Reading a nanobody interface on a Rhizobium ProQ/FinO domain

An arginine projects from a helix at this binding site, a positive charge beside small and greasy side chains. It belongs to the target, a ProQ/FinO domain-containing protein from Rhizobium sp. MHM7A. All structures here are computed, and the outcomes are evaluations of those modelled interfaces, not measurements.

Target sequence: MRRSSLAWRRRMAKRLGQQDREAVLDFHKLLAKNHPQTFSDPASPVARLAPLKVGIHRDLCEKYPDVSKKTIRNFVNGYVYHPAYLRLTAVAQTNRIDLEGQVSGVVTEEQAQHSLALMEKHAAERKARQQSKSA

Starting nanobody: QVKLQESGGGLVQPGGSLRLSCASSVPISRLVVMGWYRQAPGKQRELVAGITSDGFTGYADSVKGRFTISRDDAKNTVFLQMNSLTTEDTAVYYCNAIRLERGKLKRYWGQGTQVTVSS

In silico complex, binder last:
Amino acid sequence: MRRSSLAWRRRMAKRLGQQDREAVLDFHKLLAKNHPQTFSDPASPVARLAPLKVGIHRDLCEKYPDVSKKTIRNFVNGYVYHPAYLRLTAVAQTNRIDLEGQVSGVVTEEQAQHSLALMEKHAAERKARQQSKSA
Amino acid sequence: QVKLQESGGGLVQPGGSLRLSCASSVPISRLVVMGWYRQAPGKQRELVAGITSDGFTGYADSVKGRFTISRDDAKNTVFLQMNSLTTEDTAVYYCNAIRLERGKLKRYWGQGTQVTVSS
Repeated sequence: MRRSSLAWRRRMAKRLGQQDREAVLDFHKLLAKNHPQTFSDPASPVARLAPLKVGIHRDLCEKYPDVSKKTIRNFVNGYVYHPAYLRLTAVAQTNRIDLEGQVSGVVTEEQAQHSLALMEKHAAERKARQQSKSA
Repeated sequence: QVKLQESGGGLVQPGGSLRLSCASSVPISRLVVMGWYRQAPGKQRELVAGITSDGFTGYADSVKGRFTISRDDAKNTVFLQMNSLTTEDTAVYYCNAIRLERGKLKRYWGQGTQVTVSS
């Protein structure tokens, strides 16, 4: 189901301007083309393939020097806080993958608890928004 | 309230196998994470294996390759297949589930099932 995905996209739209959103989408498409083992196409029903390597932002900056650091930062932030990604990181010891799809580290117990807390925060925000619309 | 009931524990010789089951009183498709923890005498409770609603799994290093967690949504049950057991696997095994309830995450535990690996 994509309900939480749609609500998340609306929240992201509030945080980024149109040019920034377009740049992130273009970058996501490029990553899916060049690194299909790691990133699915943004239009795919499979939103996130696996948890990402800690520090993958640095790898992206190194591999894509012609893409602005702002775009890379915006992409990574939006990618890892997406509800589908948080579900992948809710179980400790789940493998993380690098840009080549190779195992590089695991989700720690602390990181899994952080993801669960974010899922709770997002659910509480959705409930509060629904209540304010009904008022 | 989520009630979890473990079964399948017992006494087994080293090298043997056991299959644990954890039945949930609610559809497991509505649970964020389910998993197994274990506690040996004098030790802290530790994660053994976990599984998300999407079917993604994680395993403690000590059990990788020997244990398999799985789910059967139709039976509202999560399983732990334990192969190549050693005395180091002797512990009480607890089922655990996390449910998102009215914007709050709540963690639920079973009562535990004893696994004893002894010659």

Numbering runs sequentially along each chain, not by an antibody scheme. Every replacement is in the nanobody, and each variant is built on and compared with the incumbent, the best design so far.

Problem. What does Val32 to Pro do in CDR1?

Solution. The variant scores far below the starting design. Val32 rests against target Met119, whereas with proline no reliable complex is predicted. Proline restricts the backbone and removes its amide hydrogen, which may distort the loop.

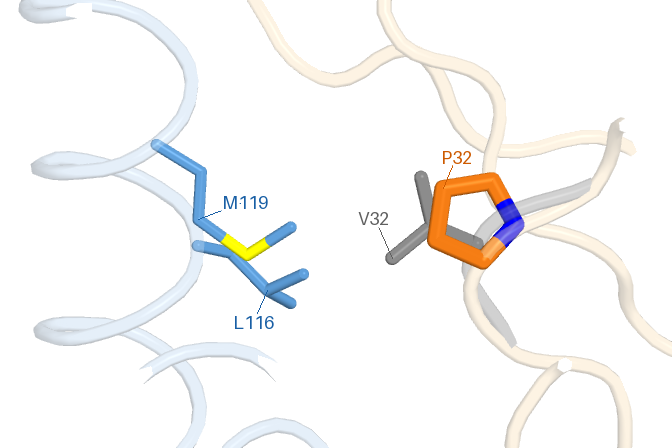
Val32 to Pro, overlaid on the earlier pose near target Leu116 and Met119, with the old side chain gray, the new orange and target residues blue. These views use one predicted model apiece and draw its polar contacts as dashes; the description keeps to bonds found in a majority of the models.

Problem. How does Gly58 to Asp fare in CDR2?

Solution. It is predicted to impair binding severely. Gly58 only grazes target Val91, Ala92, Gln93 and Thr94, and the aspartate variant has no dependable placement. There may be little room for a side chain here.

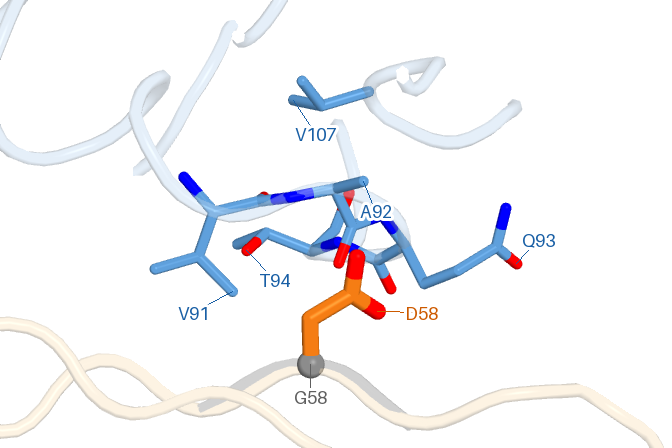
Gly58 to Asp, overlaid on the earlier pose near target Val91 through Thr94.

Problem. What about Gly58 to Ser?

Solution. This too scores far below the incumbent, with its position on the target uncertain. Serine is small and neutral, so charge alone cannot explain both results. Tight space, or a backbone shape peculiar to glycine, could.

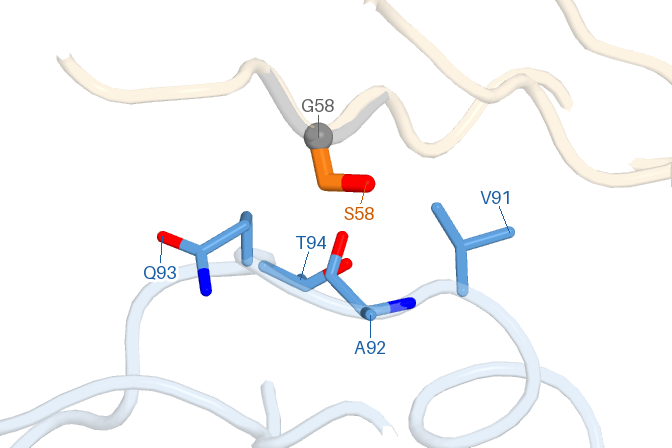
Gly58 to Ser, overlaid on the earlier pose beside target Val91 through Thr94.

Problem. What follows from Asp54 to Thr in CDR2?

Solution. The variant is predicted to bind more tightly and becomes the incumbent. Aspartate's salt bridge to target Arg87 disappears, threonine merely brushes target Leu88, and binder Phe56 gains contact with target Pro51. The loop may settle differently, but the contacts do not clearly explain the gain.

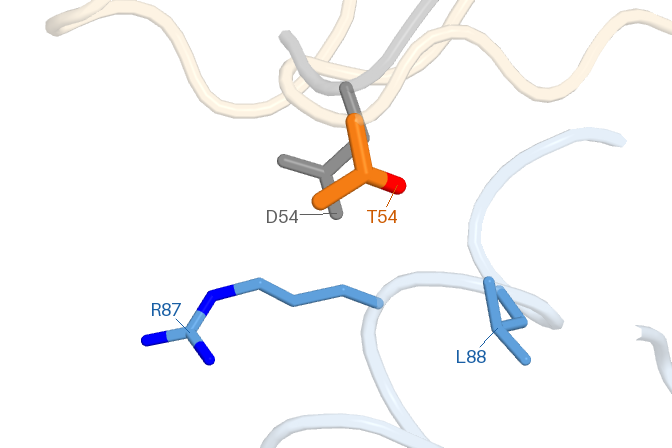
Asp54 to Thr, with target Arg87 and Leu88.

Problem. What is the effect of Thr52 to Asn, also in CDR2?

Solution. It is predicted to improve binding greatly and is carried forward. Asparagine keeps threonine's contact with target Val91 and adds a hydrogen bond to the backbone of target Arg87, probably because its amide reaches farther than a hydroxyl. Elsewhere, framework Leu47 gains contact with target Glu109, while binder Val33 loses target Val91.

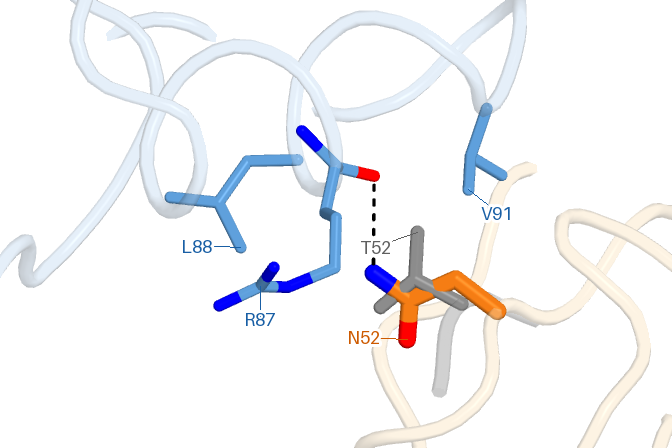
Thr52 to Asn, with target Arg87, Leu88 and Val91.

Problem. How does Leu105 to Val compare in CDR3?

Solution. It scores about level with the incumbent, so leucine stays. Both residues lie against target Leu116 and Glu120 and make a backbone hydrogen bond to the latter. A shorter hydrophobic side chain apparently suffices.

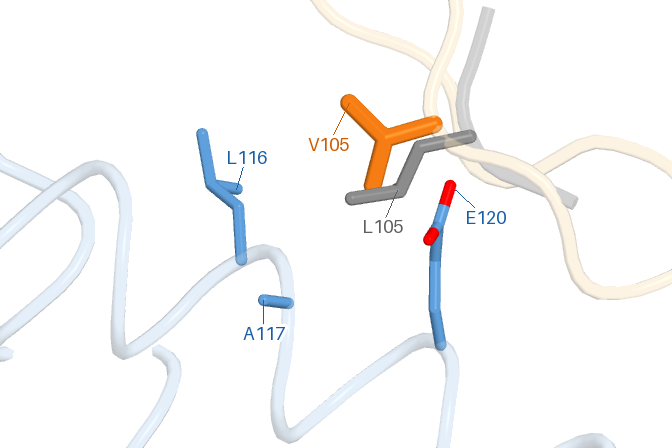
Leu105 to Val, with target Leu116, Ala117 and Glu120.

Problem. What happens when Phe56 to Ala joins Ile98 to Glu in CDR3?

Solution. The pair is predicted to bind far more weakly, and no convincing complex emerges. In the incumbent, Phe56 touches target Ala50, Leu88 and Thr94, while Ile98 meets target Leu116. One replacement removes hydrophobic surface and the other puts charge against a leucine, so either could be responsible.

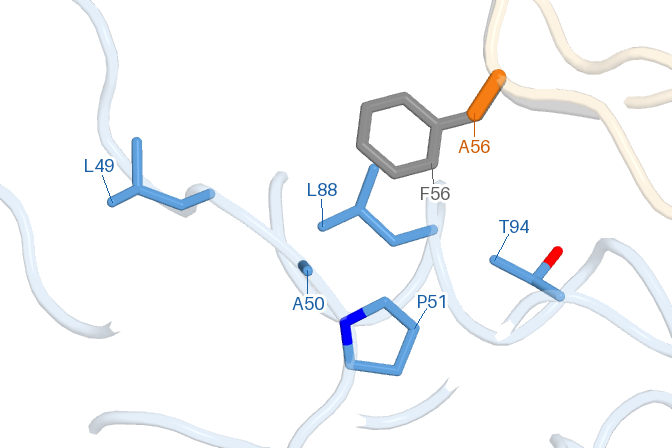
Phe56 to Ala, overlaid on the earlier pose near target Ala50, Leu88 and Thr94.

Problem. How does Phe56 to Ile fare together with Arg107 to Gln in CDR3?

Solution. The variant scores far below the incumbent and cannot be placed reliably. It gives up the ring beside target Leu88 and an arginine that only skims target Gln113 and Leu116. This variant alone cannot separate the two effects.

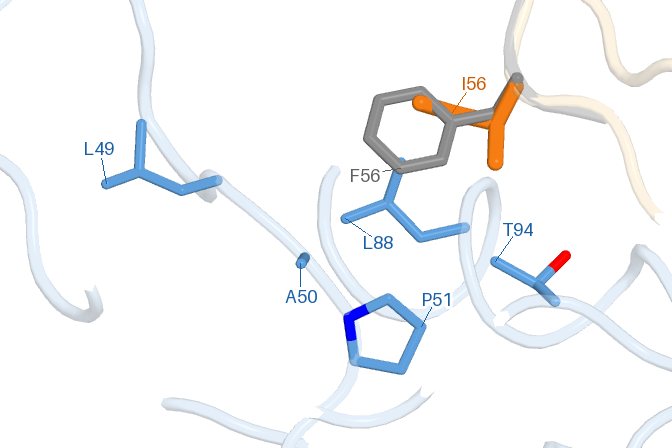
Phe56 to Ile, overlaid on the earlier pose near target Ala50, Leu88 and Thr94.

Problem. What do Thr54 to Glu and, in CDR3, Gly103 to Ala do together?

Solution. They are predicted to improve binding, and both enter the incumbent. Threonine had no steady partner, whereas glutamate forms a salt bridge with target Arg87, perhaps more comfortably than the shorter aspartate did. Alanine's methyl group turns a glancing contact into packing against target Ala123 and Ala124. Neither replacement can be credited separately.

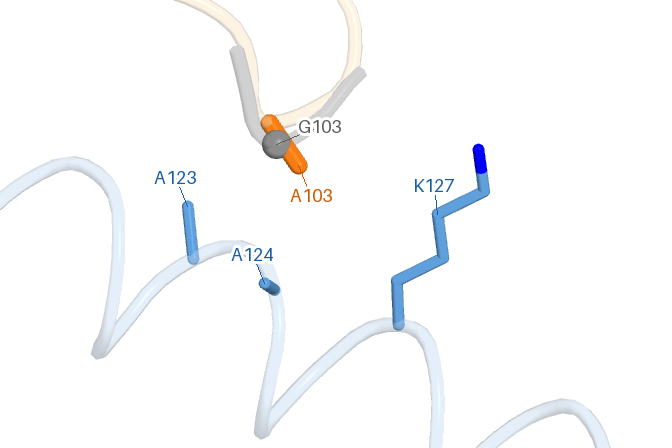
Gly103 to Ala, with target Ala123, Ala124 and Lys127.

Problem. What does Leu100 to Lys do in CDR3?

Solution. Much weaker binding is predicted. Leucine sits against target Ala123, but the lysine variant finds no trustworthy arrangement. A charged group probably suits this nonpolar spot poorly.

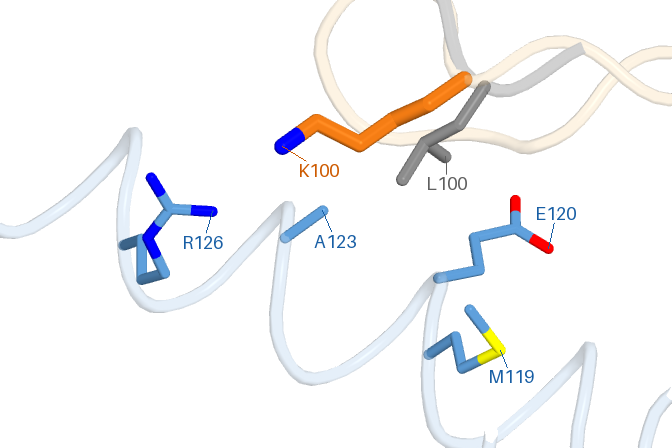
Leu100 to Lys, with target Met119, Glu120, Ala123 and Arg126.

Problem. How do Val32 to Leu and Gly58 to Lys fare together?

Solution. They score far below the incumbent, leaving the docking unresolved. Leucine adds bulk by target Met119, and lysine brings a long chain beside target Val91 through Thr94. Given the earlier results, losing glycine could be enough, so leucine's effect remains unknown.

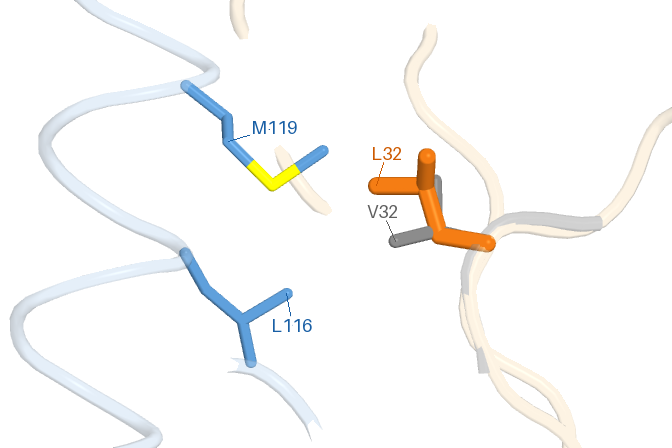
Val32 to Leu, overlaid on the earlier pose near target Leu116 and Met119.

Problem. What comes of Gly58 to Leu with Leu105 to Phe?

Solution. The combination is predicted to impair binding sharply, and the model settles on no clear complex. The ring might crowd target Leu116 and Glu120, where leucine fits, but the simultaneous loss of Gly58 prevents a verdict on it.

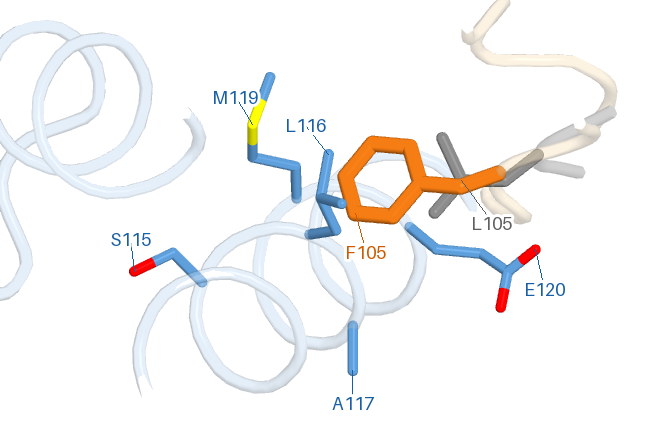
Leu105 to Phe, overlaid on the earlier pose near target Leu116, Met119 and Glu120.

Problem. What does Phe56 to Ile do alone?

Solution. Predicted binding is essentially unchanged, and phenylalanine stays. Isoleucine preserves the contact with target Leu88, so an aromatic ring seems unnecessary. This shifts suspicion in the earlier pair toward Arg107 to Gln, although the incumbent has since changed.

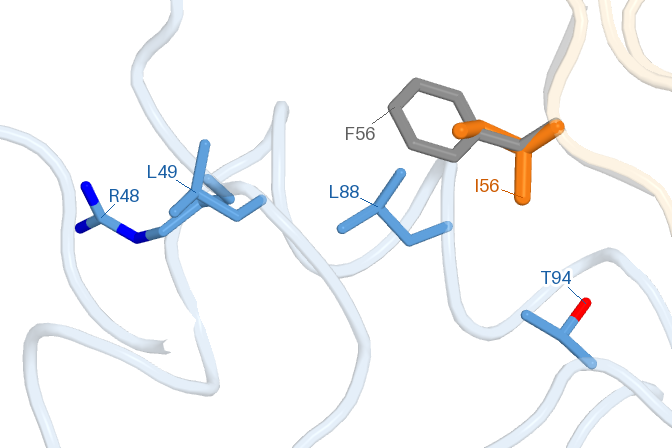
Phe56 to Ile, with target Arg48, Leu49, Leu88 and Thr94.

Problem. How does Gly58 to Ile fare?

Solution. It scores far below the incumbent, again without a credible binding geometry. Hydrophobic, polar and charged side chains have now all fared badly beside target Val91 through Thr94, suggesting a need for glycine itself.

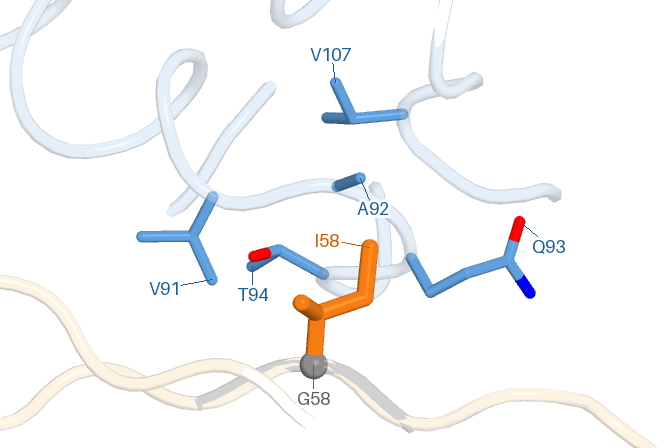
Gly58 to Ile, overlaid on the earlier pose near target Val91 through Thr94.

Problem. What is the effect of Tyr59 to Leu in CDR2?

Solution. The two designs score about the same, and tyrosine is retained. Its backbone hydrogen bond to target Gln93 gives way to a faint contact. Neither that bond alone nor the ring appears decisive.

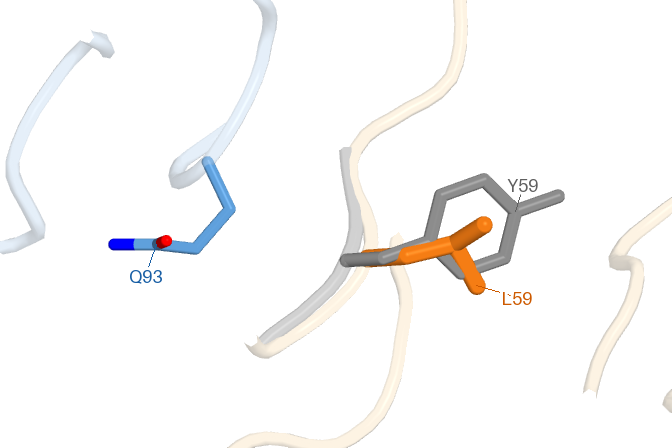
Tyr59 to Leu, with target Gln93.

Problem. And Thr57 to Ile, in the same loop?

Solution. Little change in binding is predicted, so threonine remains. The backbone hydrogen bond to target Thr94 is lost, and isoleucine lightly touches target Val91, Gln93 and Thr94. The neighboring contacts may be enough to hold the loop.

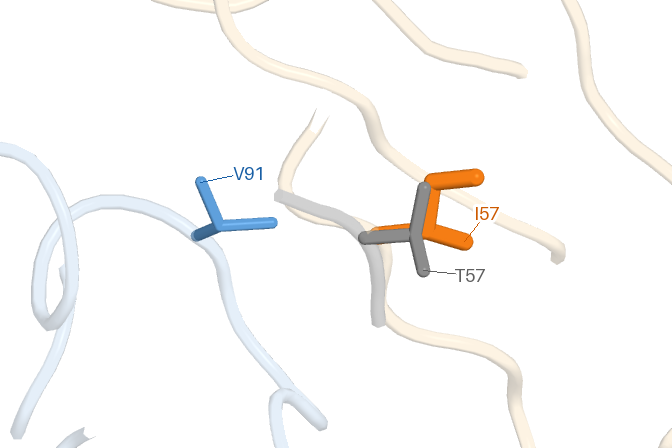
Thr57 to Ile, with target Val91.

Problem. What does Arg107 to Met do?

Solution. The variant is predicted to bind much more weakly. Arginine only grazes target Leu116, and methionine makes no lasting contact, which hardly explains so large a drop. However, binder Thr57 and Tyr59 both lose their backbone hydrogen bonds to target Thr94 and Gln93. Arginine may support the overall orientation indirectly, which would also fit the glutamine result.

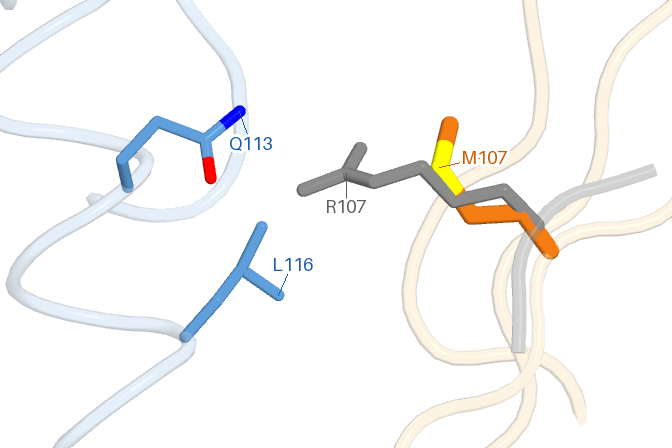
Arg107 to Met, with target Gln113 and Leu116.

Problem. How does Asn52 to Ile compare?

Solution. It scores far below the incumbent. Isoleucine lies against target Arg87, Leu88 and Val91 but cannot make asparagine's hydrogen bond. Binder Val33 and Phe56 gain contacts with target Val91 and Ala50, respectively, while binder Leu47 loses target Glu109 and binder Tyr59 loses its bond to target Gln93. Extra packing apparently cannot replace a well-placed amide.

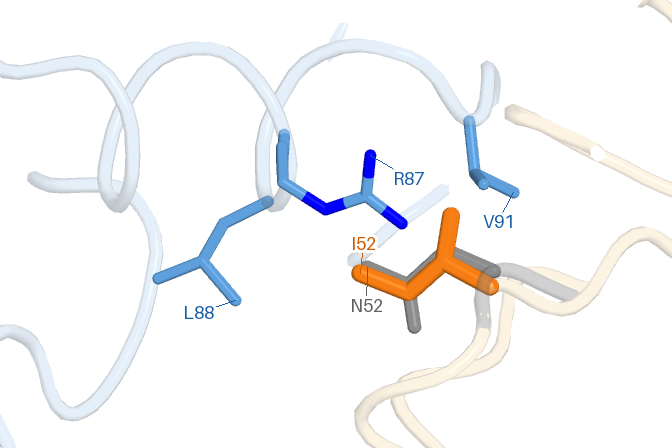
Asn52 to Ile, with target Arg87, Leu88 and Val91.

The best design overall carries Thr52 to Asn, Asp54 to Glu (by way of threonine) and Gly103 to Ala. It scores far above the start, and its interface is predicted with confidence.

Final nanobody: QVKLQESGGGLVQPGGSLRLSCASSVPISRLVVMGWYRQAPGKQRELVAGINSEGFTGYADSVKGRFTISRDDAKNTVFLQMNSLTTEDTAVYYCNAIRLERAKLKRYWGQGTQVTVSS

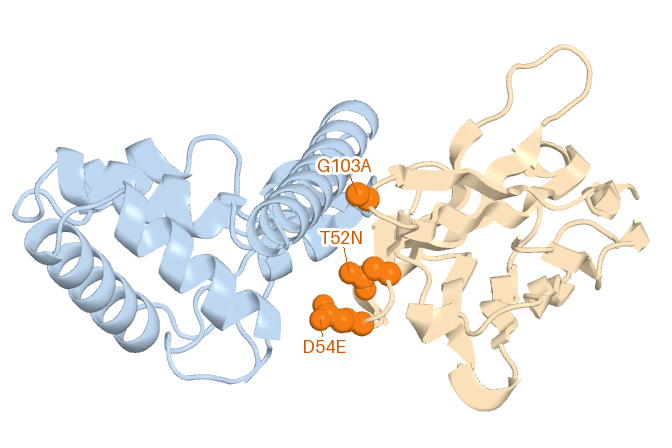
The final complex, with the target pale blue, the nanobody pale orange and side chains differing from the start as orange spheres.

Around target Arg87, the predictions favor asparagine at binder position 52, bonding to the target backbone, and a hydrophobic residue at 56 against target Leu88. Glutamate at 54 pairs with the arginine's charge, though its benefit is seen only together with alanine at 103. Beside the target strand containing Gln93 and Thr94, they favor glycine at 58, while 57 and 59 each tolerate a replacement.

Along the target helix from Leu116 to Ala124, the preferred design presents nonpolar side chains: Val32, Ile98, Leu100, Ala103 and Leu105, with valine also acceptable at 105. Binder Val33 and Leu47 add untested packing against target Ala90, Ala92 and Glu109. The predictions argue against any side chain at 58, proline at 32, lysine at 100, isoleucine at 52, and giving up Arg107, however slight its direct contact looks.